# Designing a minibinder for a DUF2218 domain protein

The target is a DUF2218 domain-containing protein from Microbacteriaceae.

Target sequence: MLALTATVRPTDSSLPLVLLRERLHRFEHVPVAPNRTMVLIQGVGRVLVRDEVTTLRLDAVARYEDMLDTIRAVITKEVAGSVLPESRDGLTLTWERPHTVPVELR

Starting binder sequence: SLLERLRRLVEKLEAIPEDDVDLIDDFIVFIGHGMAYFEEQIRAGLHTGEETAEYRALKRRFDAFREAHRRRQA

Computed backbone of the complex, before any changes:
């Protein structure tokens, strides 16, 4: 499995982060711990959504690089869609290759 | 509820064409983690006896599917 990690932080209020959580639930999802939800992007891969209060951490896995690229594109689109057009509140999204894969993704 | 969601996921798993091995594998892992969390809830006393019995029937159904899938891949 190939892995990527996204960290999503609000620029101002946490409202866009709440909206992002809601948007991600349109995919198949299941709680796996009190602050962790597994999301299935069907035919592509899995994303562990970790709610760290002031940030959202997304740990993604997929079998192939093109599927991981697809997850990157999906998350980028959902982050952009969580920002209201007339609002100053936004989100920052950073990507990194993880050192370890969370147990829930294995 | 988590039990209703798990039931729907097992139904979706069973509808996946047998030759879509990667999708089946993804659903098995995905459902398995959700089931593990439901079992933690049972141990914590968060479910009725009826809910627990319904879950156990669902788990047997899921496990039977996993075993049949594993055998086809052997």
């Amino acid at each position: 499995m190939l892995a990527l990690t996204a960290t999503v932080r609000p620029t101002d209020s946490s409202l866009p982060l709440v909206l992002l959580r809601e948007r991600l639930h349109r995919f198949e999802h299941v709680p796996v711990a009190p602050n962790r939800t597994m999301v299935l992007i069907q035919g592509v891969g899995r994303v562990l959504v970790r709610d760290e209060v002031t940030t959202l951490r997304l740990d993604a896995v997929a079998r192939y690089e093109d599927m991981l690229d697809t997850i990157r594109a999906v998350i980028t689109k959902e982050v952009a869609g969580s920002v209201l057009p007339e609002s100053r509140d936004g989100l920052t999204l950073t990507w990194e290759r993880p050192h370890t894969v969370p147990v829930e993704l294995r | 509820s988590l039990l209703e969601r798990l039931r729907r996921l097992v139904e979706k798993l069973e509808a996946i064409p047998e030759d879509d091995v990667d999708l089946i594998d993804d659903f098995i892992v995905f459902i398995g983690h959700g089931m593990a969390y439901f079992e933690e809830q049972i141990r914590a006393g968060l479910h009725t006896g009826e809910e627990t019995a319904e879950y156990r029937a669902l788990k047997r159904r899921f496990d039977a599917f996993r075993e049949a899938h594993r055998r086809r891949q052997a």

Every structure and outcome here reflects how a prediction model sees the interface, and none is a laboratory measurement.

## Both helices, from the target's Pro31 to its arginines

What happens when the binder's Arg5 goes to Gln, Asp22 to Tyr and Tyr37 to Leu?

The modelled interface deteriorates sharply. Gln5 hydrogen-bonds to the backbone of target His29 but gives up arginine's packing, Tyr22 cannot keep the salt bridge to target Arg63, and Leu37 no longer reaches target Ala33 and Pro34. Any of these could contribute.

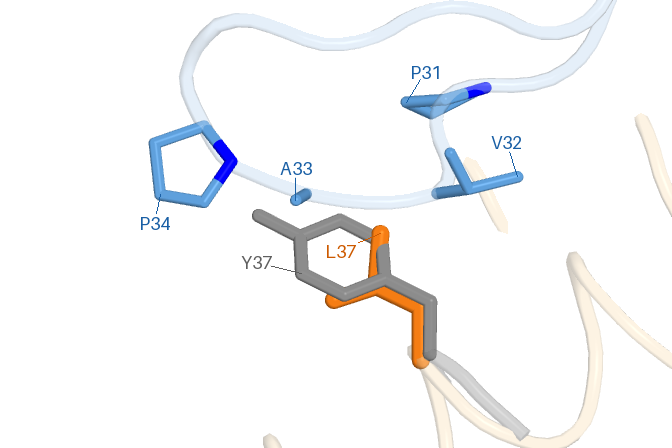
Tyr37 to Leu beside target Pro31, Val32, Ala33 and Pro34, with the old side chain gray, the new one orange and target residues blue. These views use one predicted model apiece and draw its polar contacts as dashes; some don't hold up in repeat predictions, and the text doesn't count them.

How does Asp26 to Ser, in the binder's second helix, fare?

Predicted affinity is much lower. Aspartate forms salt bridges with target Arg46 and Arg63, whereas the short, neutral serine only grazes target Leu40. This basic patch appears to need a negative charge opposite it.

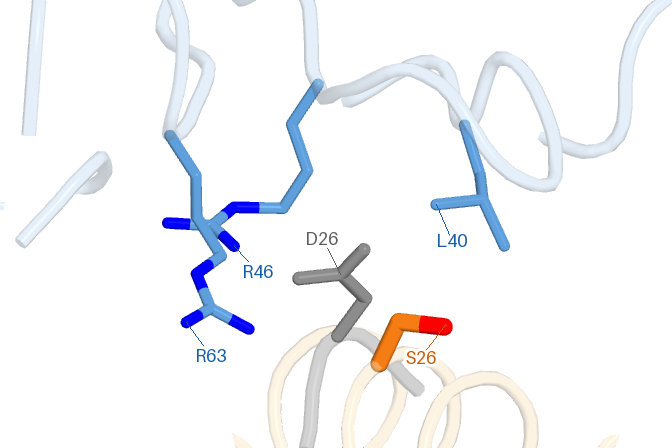
Asp26 to Ser, with target Leu40, Arg46 and Arg63.

What about Asp26 to Asn together with Phe30 to Tyr?

This design ranks far lower, and the model cannot place it reliably. Asparagine keeps aspartate's shape without its charge, while tyrosine adds a hydroxyl to a ring that lay against target Glu28 to Val30 and Met38 to Leu40. The two effects cannot be separated.

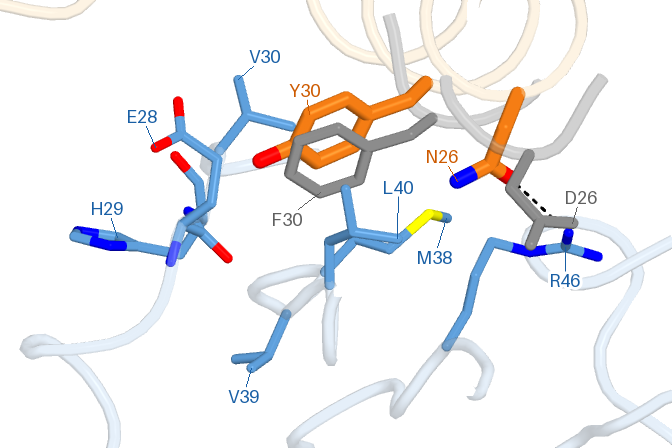
Phe30 to Tyr and Asp26 to Asn, with target Val30, Met38, Leu40 and Arg46.

Where do Lys12 to Ala, Asp22 to Glu and Tyr37 to His leave the binder?

It ranks about level with the parent sequence, which is retained. Ala12 loses the salt bridge to target Glu28, while Glu22 trades its bridge to target Arg63 for a hydrogen bond to Tyr64. His37 keeps a flat ring against target Pro31 to Ala33 and bonds to Val32's backbone. Gains and losses may cancel.

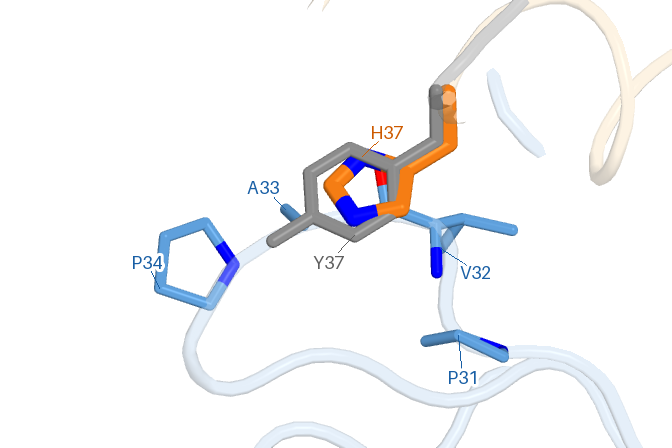
Tyr37 to His, with target Pro31 through Pro34.

And if Asp22 to Glu comes with Leu6 to Met and Phe27 to Lys?

Predicted affinity is essentially unchanged, so none is kept. Met6, like leucine, only brushes target Val30, and Glu22 again reaches target Tyr64. Lys27 still lies against target Leu40, adding a salt bridge to Glu28 and a hydrogen bond to Gln42, so this site seems to tolerate polarity.

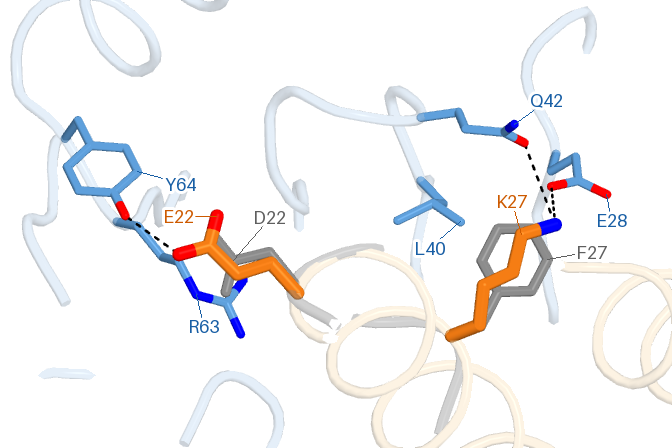
Asp22 to Glu and Phe27 to Lys, with target Glu28, Leu40, Gln42, Arg63 and Tyr64.

## Around the target's Glu28 to Pro34 stretch

What does Leu9 to Asn do in the binder's first helix?

The mutation is computed to be unfavorable. Leucine packs against target Glu28, but asparagine only skims Glu28, His29 and Val30. A shorter, polar side chain probably fills the space less well.

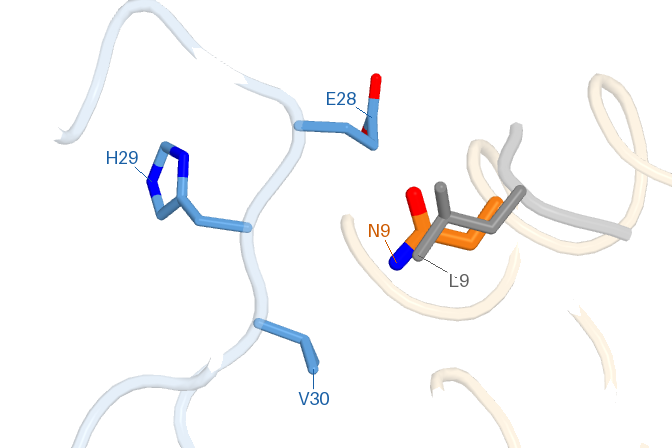
Leu9 to Asn, with target Glu28, His29 and Val30.

How do Val29 to Ala, Phe30 to Tyr and Tyr37 to Lys work together?

By the model, this design is far less likely to bind, and its placement is uncertain. The original binder residues rested on target Arg46, the strand surface around Val30 and Leu40, and Pro31 to Pro34, respectively. No single mutation can be blamed.

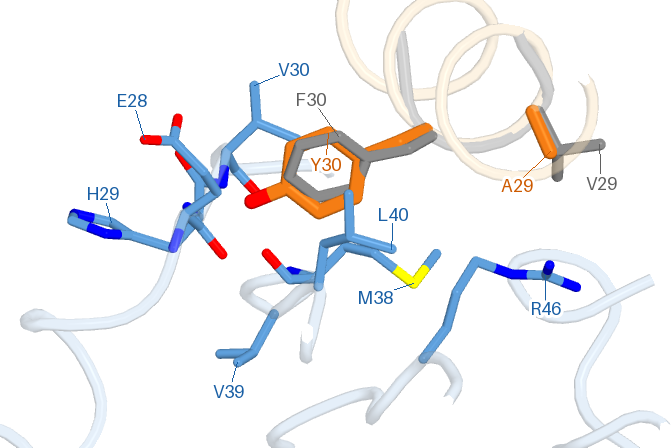
Phe30 to Tyr and Val29 to Ala, laid onto the earlier design's pose, with target Val30, Met38, Leu40 and Arg46.

What comes of Leu9 to Met?

It ranks lower. Methionine is also hydrophobic and still packs against target Glu28, so the contacts do not explain the drop. Leucine's branched shape may simply fit better.

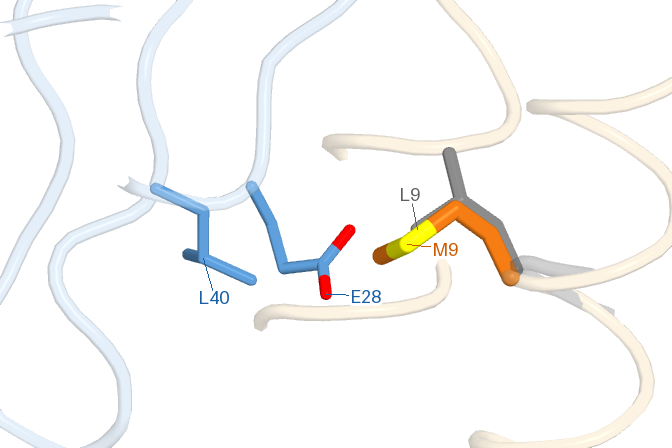
Leu9 to Met, with target Glu28 and Leu40.

What is the effect of Tyr37 to Leu alone?

The modelled interface deteriorates greatly, leaving no dependable pose. Tyrosine lay along target Pro31 to Pro34, and aromatic rings stack well on prolines. Since histidine was tolerated in an earlier combination, a flat ring seems to matter more than hydrophobicity.

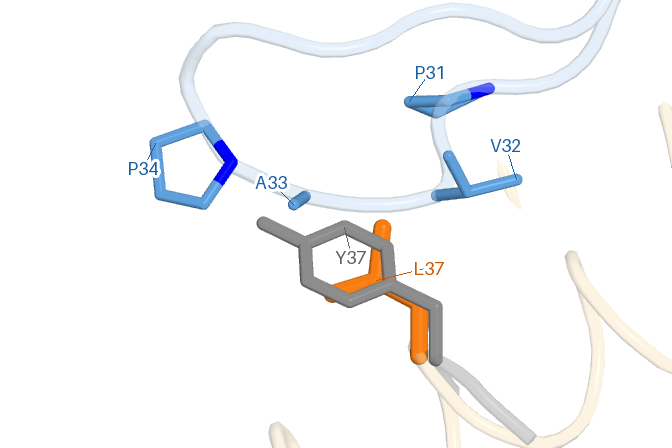
Tyr37 to Leu, with target Pro31, Val32, Ala33 and Pro34.

How does the binder respond to Lys12 to Leu?

Its rank hardly moves, and the parent sequence stays. Leucine gives up lysine's salt bridge and nearly all contact with target Glu28. As the alanine design also suggested, this ion pair appears dispensable.

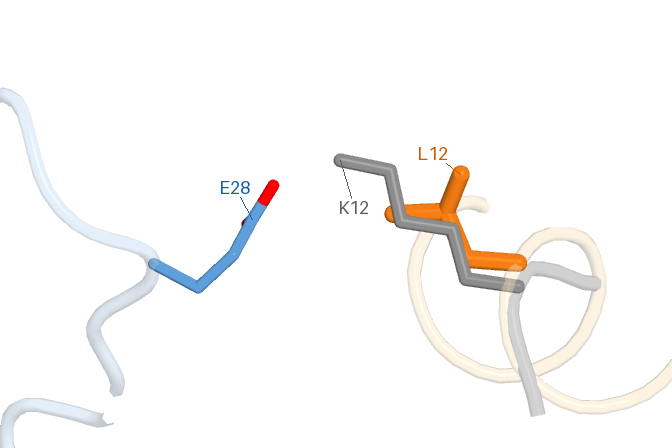
Lys12 to Leu, with target Glu28.

What follows from Leu9 to Lys with His33 to Ile?

Predicted affinity is far lower. Lys9 replaces leucine's packing with a salt bridge to target Glu28 and a hydrogen bond to His29's backbone. Ile33 touches target Val32 and Met38 but loses histidine's packing and backbone bond with Glu104. The new polar contacts apparently do not compensate.

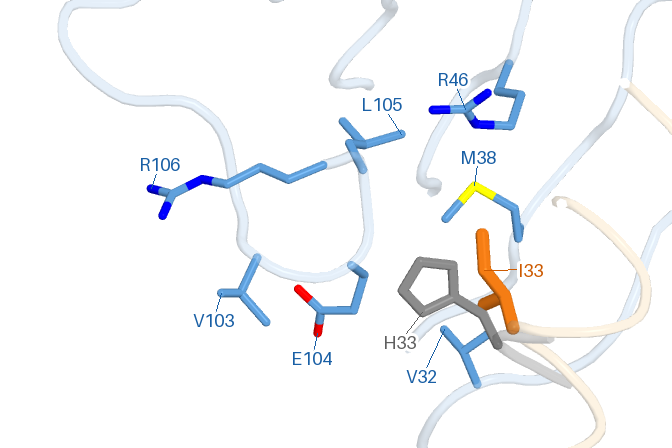
His33 to Ile, with target Val32, Met38 and Glu104.

## The second helix across the target's strands

What happens with Phe27 to His?

The modelled interface improves, and this design becomes the parent sequence. Histidine packs on target Leu40 and Gln42 just as phenylalanine did. Elsewhere, binder Arg5 gains a salt bridge to target Glu28, while binder Asp26 loses its bridge to Arg46. The contacts give no clear cause, though a more polar ring may suit this partly polar site.

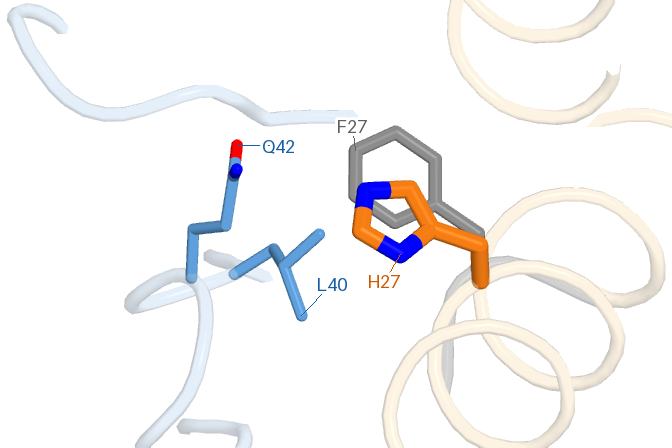
Phe27 to His, with target Leu40 and Gln42.

With His27 in place, how do Leu9 to Arg, His33 to Leu and Tyr37 to Ile fare?

They are computed to be strongly unfavorable, and no reliable pose emerges. The replaced residues packed on target Glu28, Met38 and Glu104, and Pro31 to Ala33. Losing the ring at binder position 37 could be enough, judging from leucine there, but this design does not isolate it.

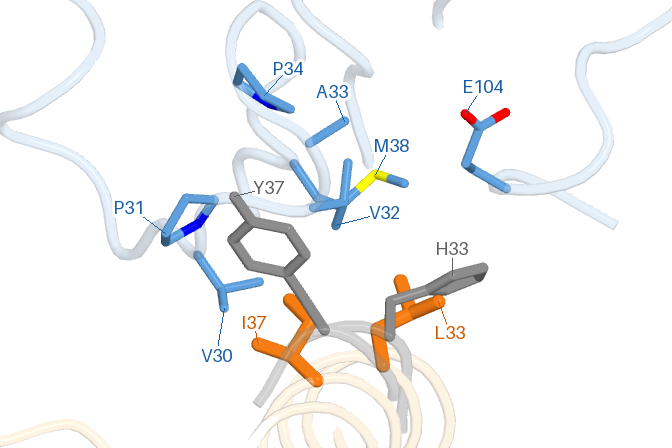
Tyr37 to Ile and His33 to Leu, with target Pro31, Val32, Met38 and Glu104.

What about His27 to Asp with Val29 to Ser?

The pair ranks lower than the parent sequence. Asp27 has little contact left with target Leu40 and Gln42, and Ser29 slips away from target Arg46. Lost packing is a plausible cause, and aspartate may also be repelled by target Glu28.

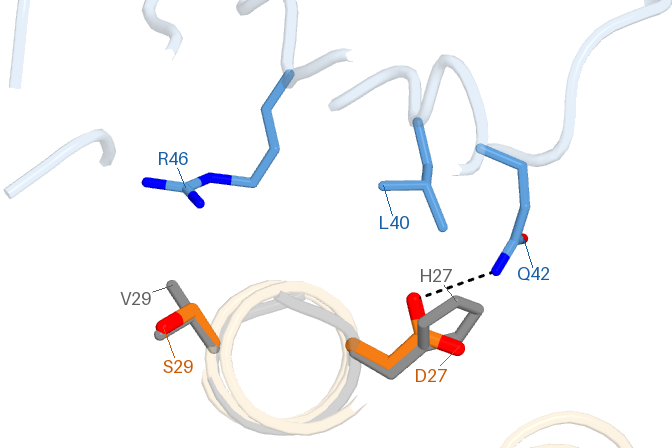
His27 to Asp and Val29 to Ser, with target Leu40, Gln42 and Arg46.

How does the model judge Leu9 to Phe, Val29 to Glu and Gly34 to Ala?

It finds the design much less likely to bind. Phe9 and Ala34 both gain packing on target Val30, but Glu29 only grazes target Arg46 and Arg106, forming no salt bridge where valine had packed. Binder Phe30 also loses contact with target Glu28 and Val39, perhaps through crowding.

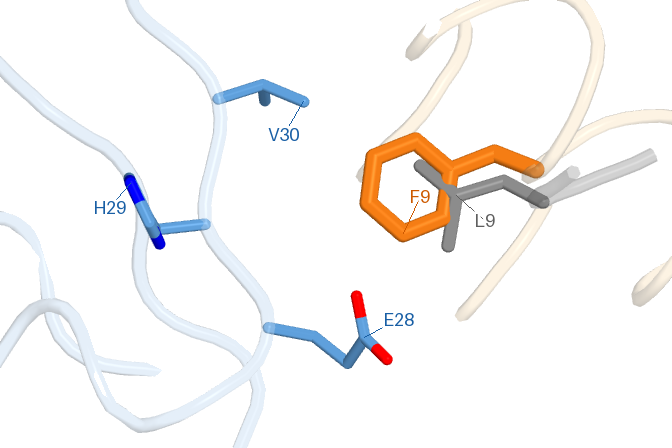
Leu9 to Phe, with target Glu28, His29 and Val30.

What results from Ile24 to Val and Phe30 to Ala?

Predicted affinity is higher, and both mutations join the parent sequence. Neither residue at binder position 24 touches the target steadily. Ala30 keeps only target Leu40 from phenylalanine's broad footprint, yet binder Leu9 now packs on target Val30 and binder Leu23 on Gln42. Removing the ring may let the helices settle more comfortably, although Val24 could also contribute.

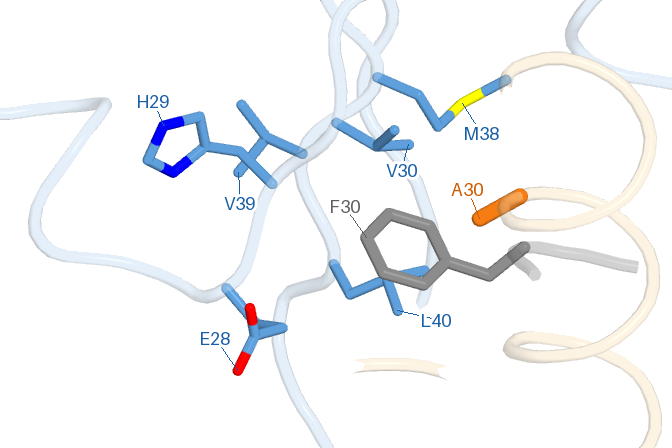
Phe30 to Ala, with target Glu28 to Val30 and Met38 to Leu40.

On that background, what do His27 to Tyr, His33 to Ala and Gly34 to Ala do?

The design ranks higher, and all three are kept. Tyr27 preserves packing on target Leu40 and adds a hydrogen bond to Glu28. Ala33 still touches target Val32 and Glu104, though without histidine's backbone bond, and Ala34 rests on target Val30, which glycine only brushed. Alanine also favors helix formation, but the credit cannot be divided.

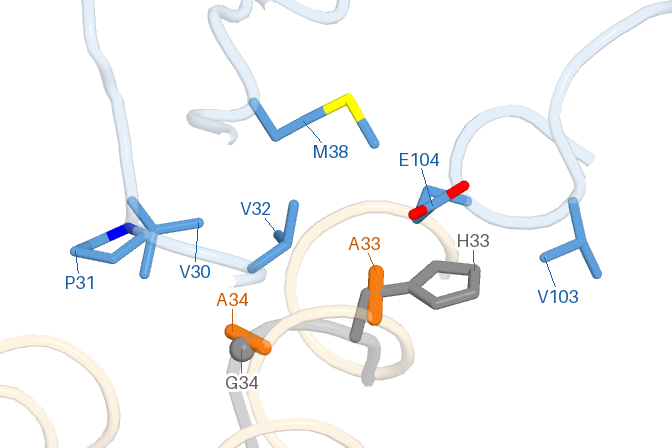
His33 to Ala and Gly34 to Ala, with target Val30, Val32 and Glu104.

## The interface as a whole

The best design has a confidently predicted interface and ranks far above the start. It carries Ile24 to Val, Phe27 to Tyr, Phe30 to Ala, His33 to Ala and Gly34 to Ala.

Final binder sequence: SLLERLRRLVEKLEAIPEDDVDLVDDYIVAIGAAMAYFEEQIRAGLHTGEETAEYRALKRRFDAFREAHRRRQA

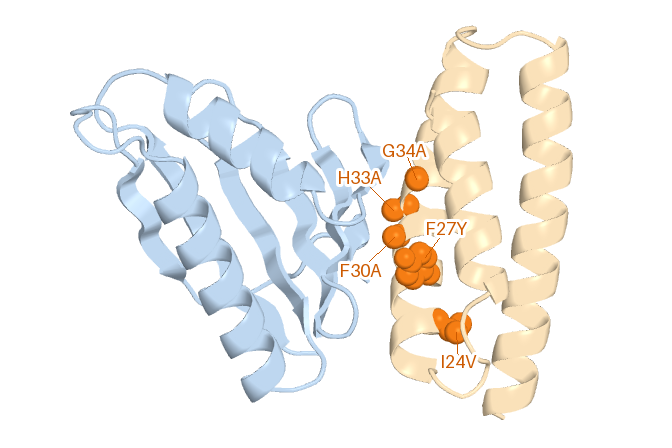
The whole final complex, with the target pale blue, the binder pale orange and side chains that differ from the start as orange spheres.

The predictions favor three anchors on the binder: a negatively charged Asp26 facing the target's Arg46 and Arg63 patch, an aromatic ring at position 37 along target Pro31 to Pro34, and Leu9 against target Glu28 and Val30. Binder position 27 does best with a polar ring over target Leu40, and Val29 is worth keeping beside target Arg46. Small residues at binder positions 30, 33 and 34 suit the central surface, although that evidence comes from combined mutations. Binder positions 12 and 22 appear more forgiving.

The same predictions argue against removing the charge at binder position 26, replacing the ring at 37 with an aliphatic chain, or substituting Leu9. Tyrosine at 30 and branched hydrophobic residues at 33 appear only in much lower-ranked combinations, so they also call for caution.